Substitutions in a nanobody against ribosomal protein bS16

The target, bacterial small ribosomal subunit protein bS16: MAVKIRLRRMGAKKNPFYRIVVADSRSPRDGRFIEEIGYYDPIKKPAEVKIDEAKAQDWLKKGAQLSDTAKSLFVKAGIIPGRAKTNEA

The starting nanobody (VHH): QLQLVESGGGLVQPGGSLRLSCEASGSDFSILSMAWYRQAPGKQRELVAWISSSGMTYYADSVKGRFTISRDNAKNTVYLQMNSLRPEDTAIYYCAARTTEDRNTPDHWGKGTPVTVSS

Computed backbone of the complex, before any changes:
């Protein structure tokens, strides 16, 4: 399990914008990413989230782990189910 | 080392169009996160458009619907098609690239290409 999906800030202090990135969590130095699969713009009304669903599903099948923030966005985008609904599996 | 060279800027009347090009050399273009920024006199540099390594696009609200970013990986080139230009679009336009996940700002910048929209 060496791959994580997480948010990386891009944009000015007053206008934050986030890339959703896939990165190897084992010893890659200097913040190298494998690819960018989406973005999150919290300033827009409503907040804008766009994720490449095909790439996201492929990485999840490969065992990529989601940061808490990325998981929340993936739930909002309908890529994975919300936590409350998994109790009745 | 990565080099970015912009072209296509110039003088144009309001309502006109320009197409900016940015050719990258010295790195694998297909993995680059590319963007166009602009800086008007006396203002901070601002993001105009972004295109991910896989082709996903984002636009600032001020240009959405008028500008289109695209990339051609076979030609190592990113484009900015600017339509319905307005005087407030007057700025130096910079091509920028990102190779690392941690940077708030792009790692690499072109020299810029000036665009003037004026009667």
């Amino acid at each position: 399990m060496a791959v994580k999906i997480r948010l990386r800030r891009m944009g000015a202090k007053k206008n934050p914008f986030y890339r959703i990135v896939v990165a190897d969590s084992r010893s890659p130095r200097d913040g190298r990413f494998i690819e960018e699969i989406g973005y999150y713009d919290p300033i827009k009304k409503p907040a804008e989230v766009k994720i490449d669903e095909a790439k996201a599903q492929d990485w999840l099948k490969k065992g990529a782990q989601l940061s808490d923030t990325a998981k929340s966005l993936f739930v909002k985008a309908g890529i994975i189910p919300g936590r409350a609904k998994t109790n009745e599996a | 080392q990565l080099q970015l060279v912009e072209s296509g800027g110039g003088l144009v009347q309001p309502g006109g169009s320009l197409r900016l090009s940015c050719e990258a050399s010295g790195s694998d273009f297909s993995i680059l996160s590319m963007a166009w920024y602009r800086q008007a006199p006396g203002k901070q540099r601002e993001l105009v458009a972004w295109i991910s390594s896989s082709g996903m696009t984002y636009y600032a609200d001020s240009v959405k619907g008028r500008f289109t970013i695209s990339r051609d990986n076979a030609k190592n080139t990113v484009y900015l098609q600017m339509n319905s230009l307005r005087p407030e679009d007057t700025a130096i336009y910079y091509c920028a690239a990102r190779t690392t996940e941690d940077r708030n700002t792009p790692d690499h910048w072109g020299k810029g290409t000036p665009v003037t929209v004026s009667s």

The site lay mostly on the target's strands, where basic R8 and R19 and acidic E36 accompanied the hydrophobic side chains of M10, F17 and Y39. The nanobody met it mainly through its CDR2 and CDR3 loops, with help from CDR1 and the framework.

Nothing was measured in a lab: the structures were predicted, and each effect was judged from the computed interface. Each mutant was made from and compared with the reference, the best design up to that point. Residues are numbered sequentially along each chain, not by an antibody scheme, and all substitutions were in the binder.

1. S33R/T100S changed a CDR1 serine that hydrogen-bonded to target E36 and a CDR3 threonine that rested on target G31. Predicted binding was much weaker, and the mutant could not be placed with confidence. Arginine may have been too large for position 33, although its effect was not isolated.

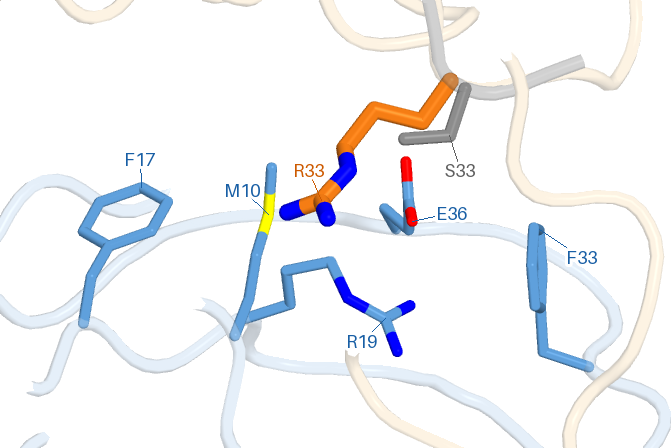
Binder S33R, laid onto the reference's pose near target R19, F33 and E36, with the old side chain gray, the new one orange and target residues blue. The close-ups each come from a single predicted structure, whose polar contacts are dashed; only those that persist from model to model count as bonds in the text.

2. S52A/Y58F removed two hydroxyls from CDR2. S52 lay against target E36, while Y58 contacted target F17, Y39 and K44 and hydrogen-bonded to D41. The pair weakened predicted binding and left the complex uncertain. Phenylalanine cannot make the bond to D41, which was one plausible cost.

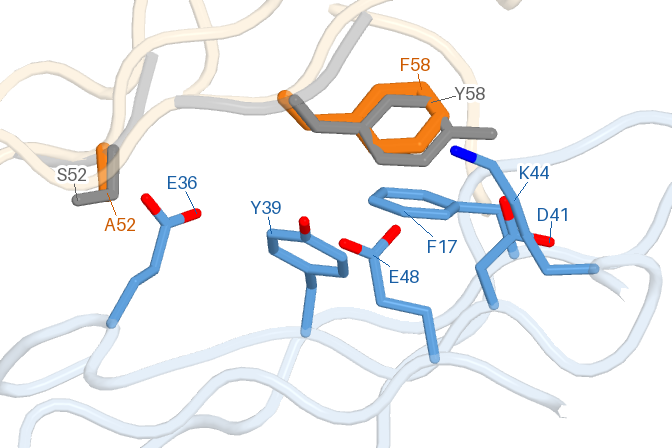
Binder S52A/Y58F with target F17, E36, Y39 and D41.

3. R98D/D102L altered two charges in CDR3. R98 touched target M10 and the like-charged R19, and D102 formed a salt bridge with target R8. Predicted binding was stronger, and this mutant became the reference. D98 now formed a salt bridge with R19, whereas L102 only grazed R8. Binder P106 gained contact with M10, while S54 and E101 lost some polar contacts. Turning repulsion into attraction at position 98 probably outweighed the losses.

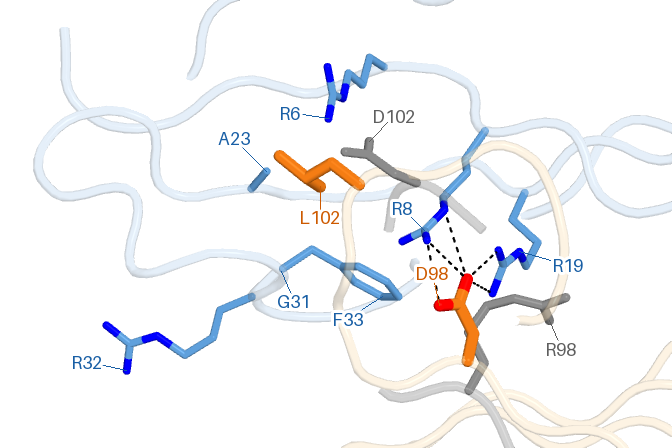
Binder R98D/D102L with target R6, R8 and R19.

4. In S33Y/T100V, the original serine hydrogen-bonded to target R19 and E36, and the threonine lay against target R32 and F33, pairing its backbone with that of R32. Predicted binding fell sharply, with no reliable structure to inspect. As with arginine, a bulky residue at position 33 may have disrupted a close polar fit.

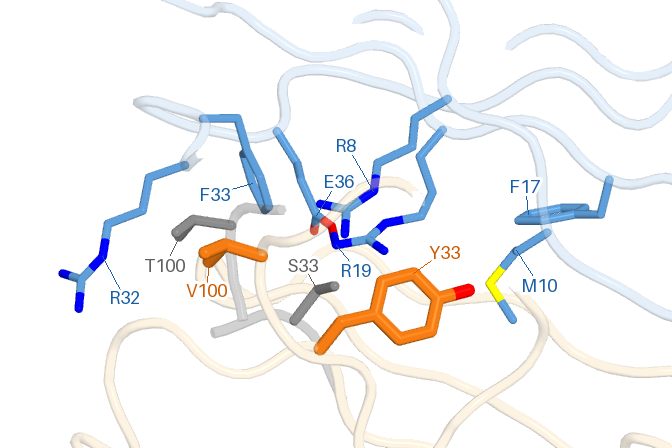
Binder S33Y/T100V with target R19, R32, F33 and E36.

5. S33Q/N104V replaced the same serine along with CDR3 N104, which contacted target R9. The mutant was predicted to bind much more weakly, and its placement was uncertain. Glutamine can hydrogen-bond but reaches farther than serine. The replacements of S33 together suggested a need for a short side chain, though each came with a second substitution.

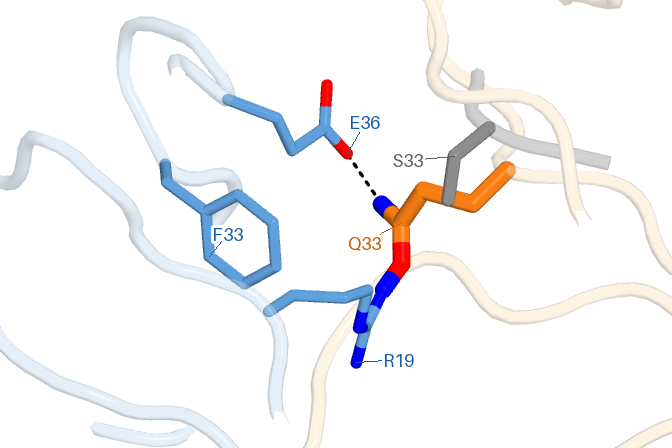
Binder S33Q with target R19, F33 and E36.

6. Y58F/L102I removed the hydroxyl bonded to target D41 and reshaped a leucine that only brushed target R8. Predicted binding was much weaker, and no dependable complex emerged. Because L102 made so little contact, suspicion fell on the lost hydroxyl, although a β-branched isoleucine could also have strained CDR3.

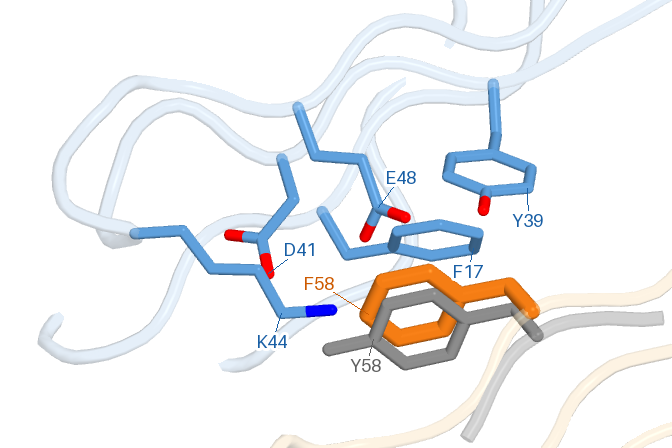
Binder Y58F with target F17, Y39, D41 and K44.

7. T57Q/Y58K changed neighbors in CDR2. T57 lightly touched target Y39 and K50, and Y58 sat among target F17, Y39, D41 and K44. The result was far weaker predicted binding, without a trustworthy arrangement of the chains. Lysine removed the aromatic ring and may have put positive charge near K44, either of which could have hurt.

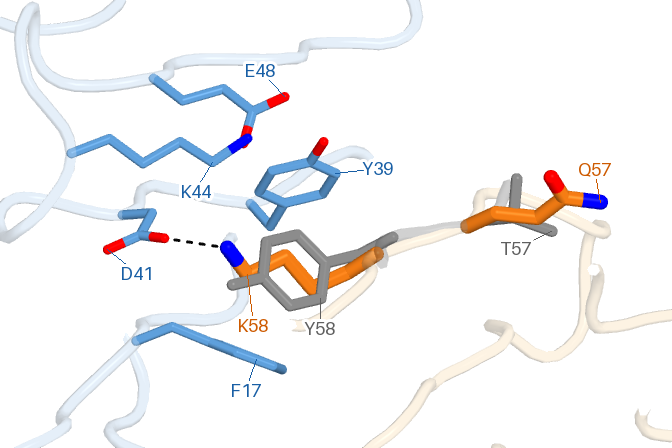
Binder T57Q/Y58K with target F17, Y39, D41 and K44.

8. S52Q/T105W enlarged two residues with only marginal contacts, CDR2 S52 at target E36 and CDR3 T105 at target R9. Predicted binding weakened greatly. The new contacts could not be established, but crowding was a possible cause, since a lightly engaged residue does not necessarily have free space around it.

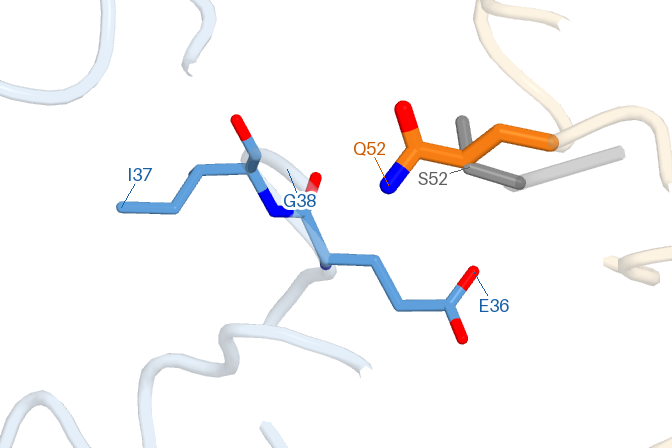
Binder S52Q with target E36, I37 and G38.

9. M56V/Y59W altered CDR2, where M56 stretched across target I37, G38, Y39, K50 and D52, and the backbone of Y59 hydrogen-bonded to target K44. Predicted binding was much weaker, and the binder's position was unresolved. Valine probably lacked the reach of the long, flexible methionine, though the tryptophan may have contributed.

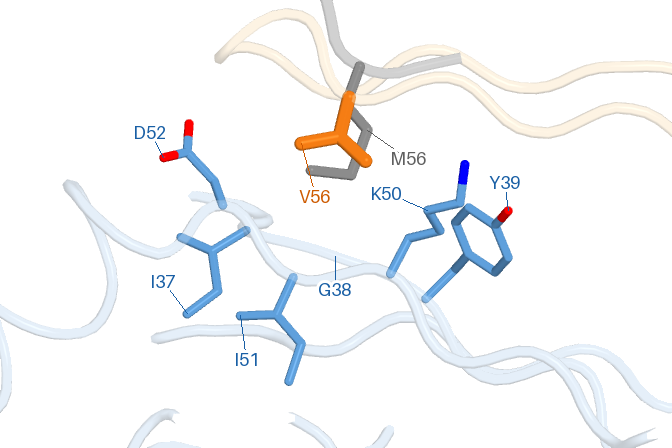
Binder M56V with target I37, G38, Y39 and K50.

10. L102G/R103Y replaced two CDR3 residues that scarcely reached target R8. Predicted binding strengthened, and both substitutions were carried forward. The backbone of G102 hydrogen-bonded to R8, while Y103 made no consistent target contact. Glycine may have let the loop settle more easily, and removing R103 may have eased repulsion from this basic patch.

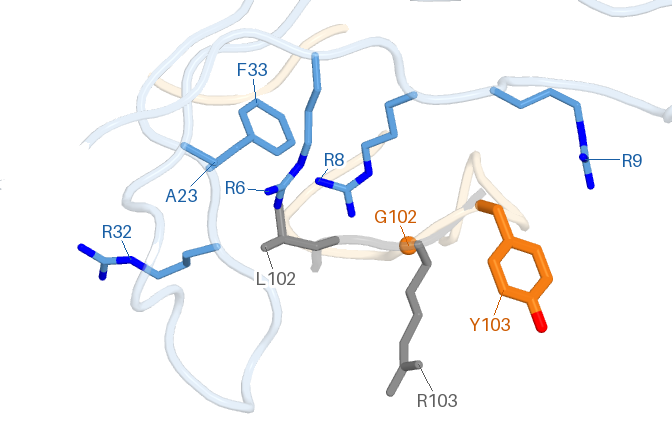
Binder L102G/R103Y with target R6, R8 and R9.

11. G102L/P106L restored leucine where the glycine backbone bonded to target R8 and replaced a CDR3 proline lying on target M10. Predicted binding was weaker. The leucines kept both interactions, so these contacts did not explain the result, though binder M56 lost a contact with target I51. Glycine and proline may have mattered through their influence on loop shape.

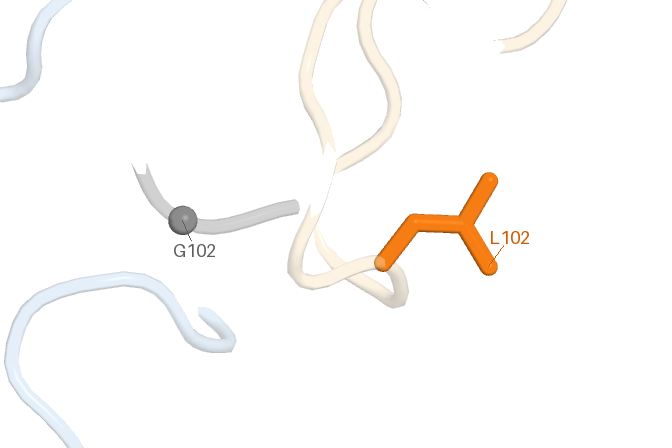
Binder G102L, with the old binder laid onto the new pose and no target residue near enough to draw.

12. T99G/P106L paired the same proline replacement with a change to CDR3 T99, which skimmed target F33. This mutant also had weaker predicted binding. L106 still met target M10, G99 grazed target R8 and F33, and binder T100 gained contact with F33, while M56 again lost target I51. The shared P106L was the likelier cause, perhaps because it loosened the loop.

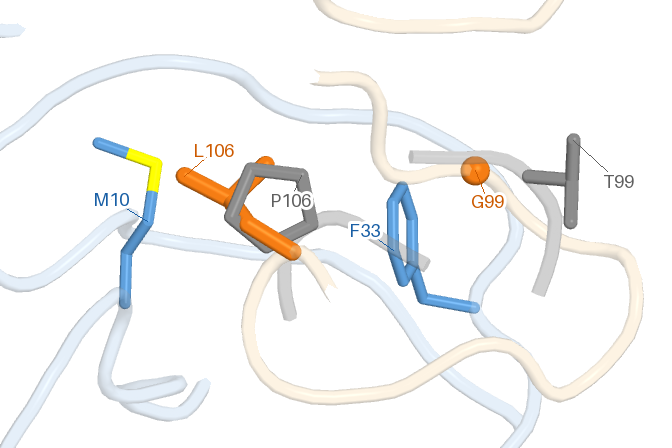
Binder T99G/P106L with target M10 and F33.

13. S54N/T100Y/E101G spanned CDR2 and CDR3. S54 hydrogen-bonded to target K55, T100 touched target R32, and the backbones of T100 and E101 both bonded to target R8. Predicted binding was stronger, making this the new reference. N54 hydrogen-bonded to target E35, Y100 lay against target G31 and F33, and G101 only brushed R8. The aromatic packing and new hydrogen bond plausibly helped, but their shares could not be separated. Binder M56 lost target I51 here too, so that contact was apparently dispensable.

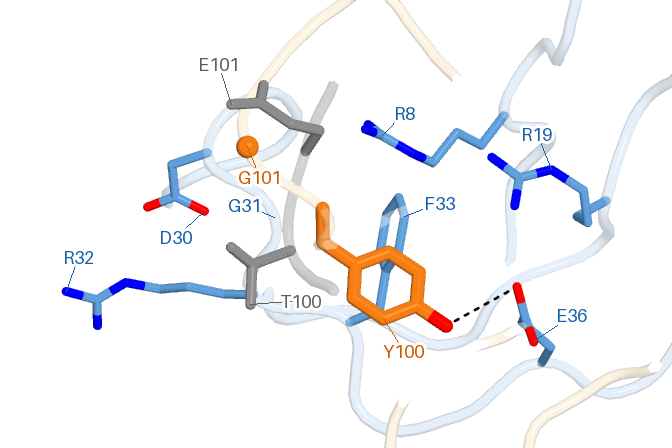
Binder T100Y/E101G with target R8, G31, R32 and F33.

14. A35F/Y58A/P106N changed a CDR1 alanine just reaching target M10, the tyrosine bonded to target D41, and the proline resting on M10. Predicted binding weakened. F35 contacted target M10, F17 and R19, but binder L47 and W50 lost M10, N106 hardly reached it, and N54 lost its bond to target E35. A58 retained target F17 and Y39 but not D41 or K44. The added ring apparently did not repay these losses.

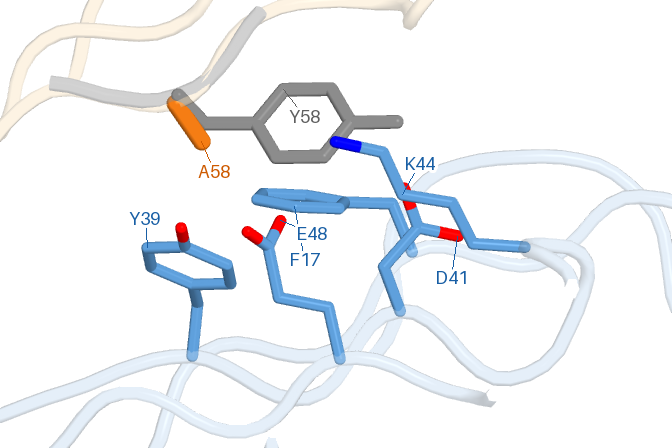
Binder Y58A with target F17, Y39, D41 and K44.

15. T105P/P106A moved the proline one place earlier. T105 had shared a backbone hydrogen bond with target G11, and P106 had covered target M10. The mutant was predicted to bind more weakly. P105 only grazed M10, and A106 had no lasting contact. Binder Y37 picked up a bond to G11, but L47, K64 and Y100 each lost an interaction. Proline has no backbone NH and restricts the chain, which may have cost the original bond to G11.

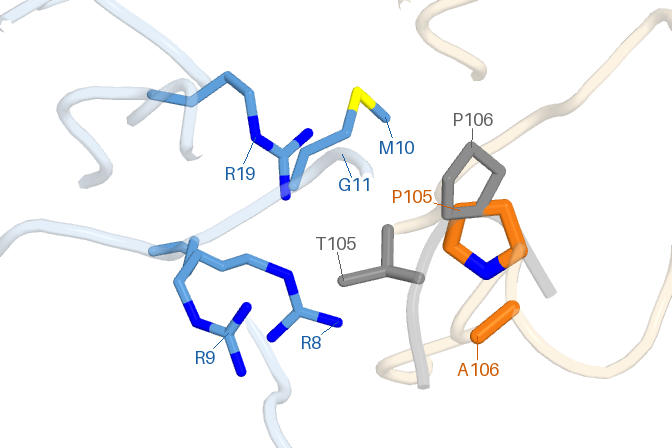
Binder T105P/P106A with target R9, M10 and G11.

16. Y59T/G102D replaced two residues that hydrogen-bonded through their backbones, Y59 to target K44 and G102 to target R8. Weaker predicted binding followed. T59 kept its bond, but D102 made only slight contact with R8 despite its opposite charge. Binder G101 took over the bond to R8, and Y100 lost target F33, suggesting that the loop had shifted unfavorably.

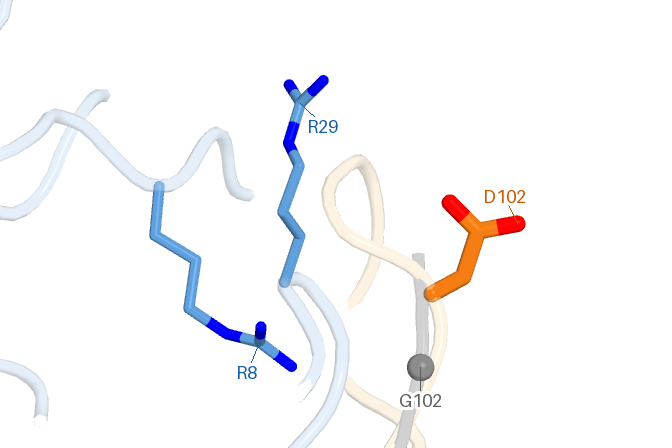
Binder G102D with target R8 and R29.

17. N54P/Y100I/P106E changed the asparagine bonded to target E35, the tyrosine on target G31 and F33, and the proline on target M10. Predicted binding was much weaker. P54 lacked the hydrogen bond, I100 kept only F33, and E106 merely skirted target R9, G11 and A12. Binder L47 also lost M10. Several losses probably added up, with glutamate a poor partner for the nonpolar methionine.

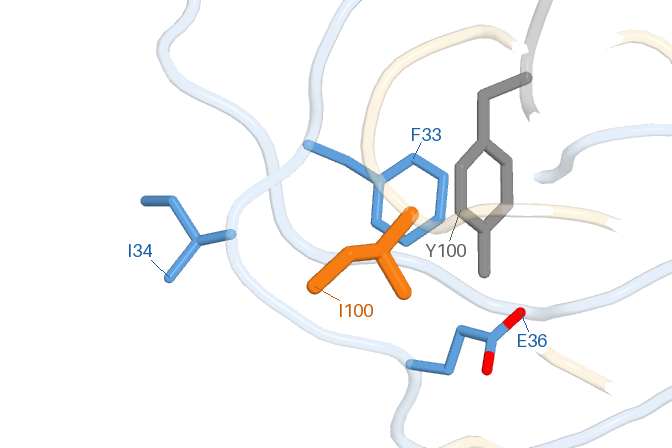
Binder Y100I near target F33, I34 and E36, with the old binder laid onto the new pose.

18. D98Q/T105E relocated a negative charge within CDR3. D98 by now formed salt bridges with both target R8 and R19, and T105 paired its backbone with target G11. Predicted binding dropped steeply. Q98 touched R19 without a salt bridge, and E105 only brushed G11. Together with mutant 3, this suggested that the charge was useful specifically at position 98, although the lost backbone bond may also have counted.

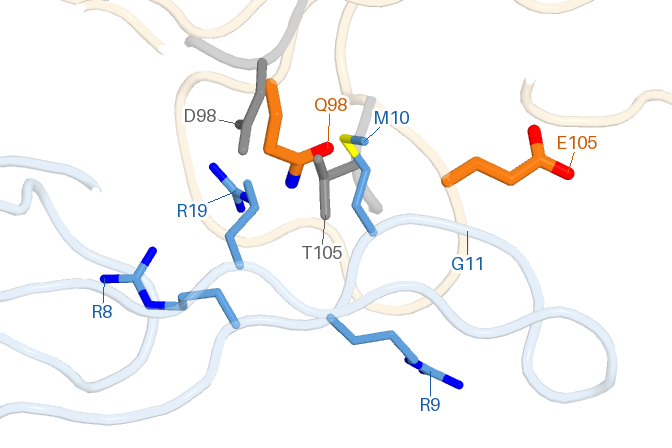
Binder D98Q/T105E with target R8, G11 and R19.

The best design overall was mutant 13, which carried S54N/R98D/T100Y/E101G/D102G/R103Y relative to the start. Its predicted binding was much stronger than that of the starting nanobody, and its interface was modelled with moderate confidence.

Its sequence: QLQLVESGGGLVQPGGSLRLSCEASGSDFSILSMAWYRQAPGKQRELVAWISSNGMTYYADSVKGRFTISRDNAKNTVYLQMNSLRPEDTAIYYCAADTYGGYNTPDHWGKGTPVTVSS

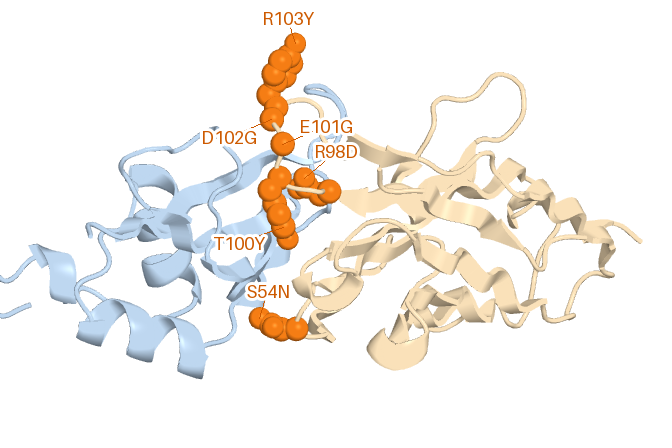
The whole final complex, with the target pale blue, the binder pale orange and the side chains that differ from the start as orange spheres.

The predictions favored a binder with large hydrophobic side chains in CDR2: W50 over target M10, F17 and Y39, a long M56 along target I37 to Y39, and Y58 with its hydroxyl on target D41. Around these sat small polar S33 and S52 at target E36, and N54 at target E35. Framework L47 added packing, and D61 and K64 formed salt bridges with target K44 and E48, respectively. These three and W50 were never varied, so their roles rested on modelled contacts alone.

In CDR3, the predictions favored an acidic residue at 98 facing target R8 and R19, an aromatic ring at 100 against target G31 and F33, glycines at 101 and 102, a backbone at 105 able to bond to target G11, and proline at 106 on target M10. They disfavored mutants that enlarged 33 or 52, shortened 56, replaced Y58 or P106, or removed the negative charge at 98. Because every mutant combined substitutions, each preference at a single position remained an inference.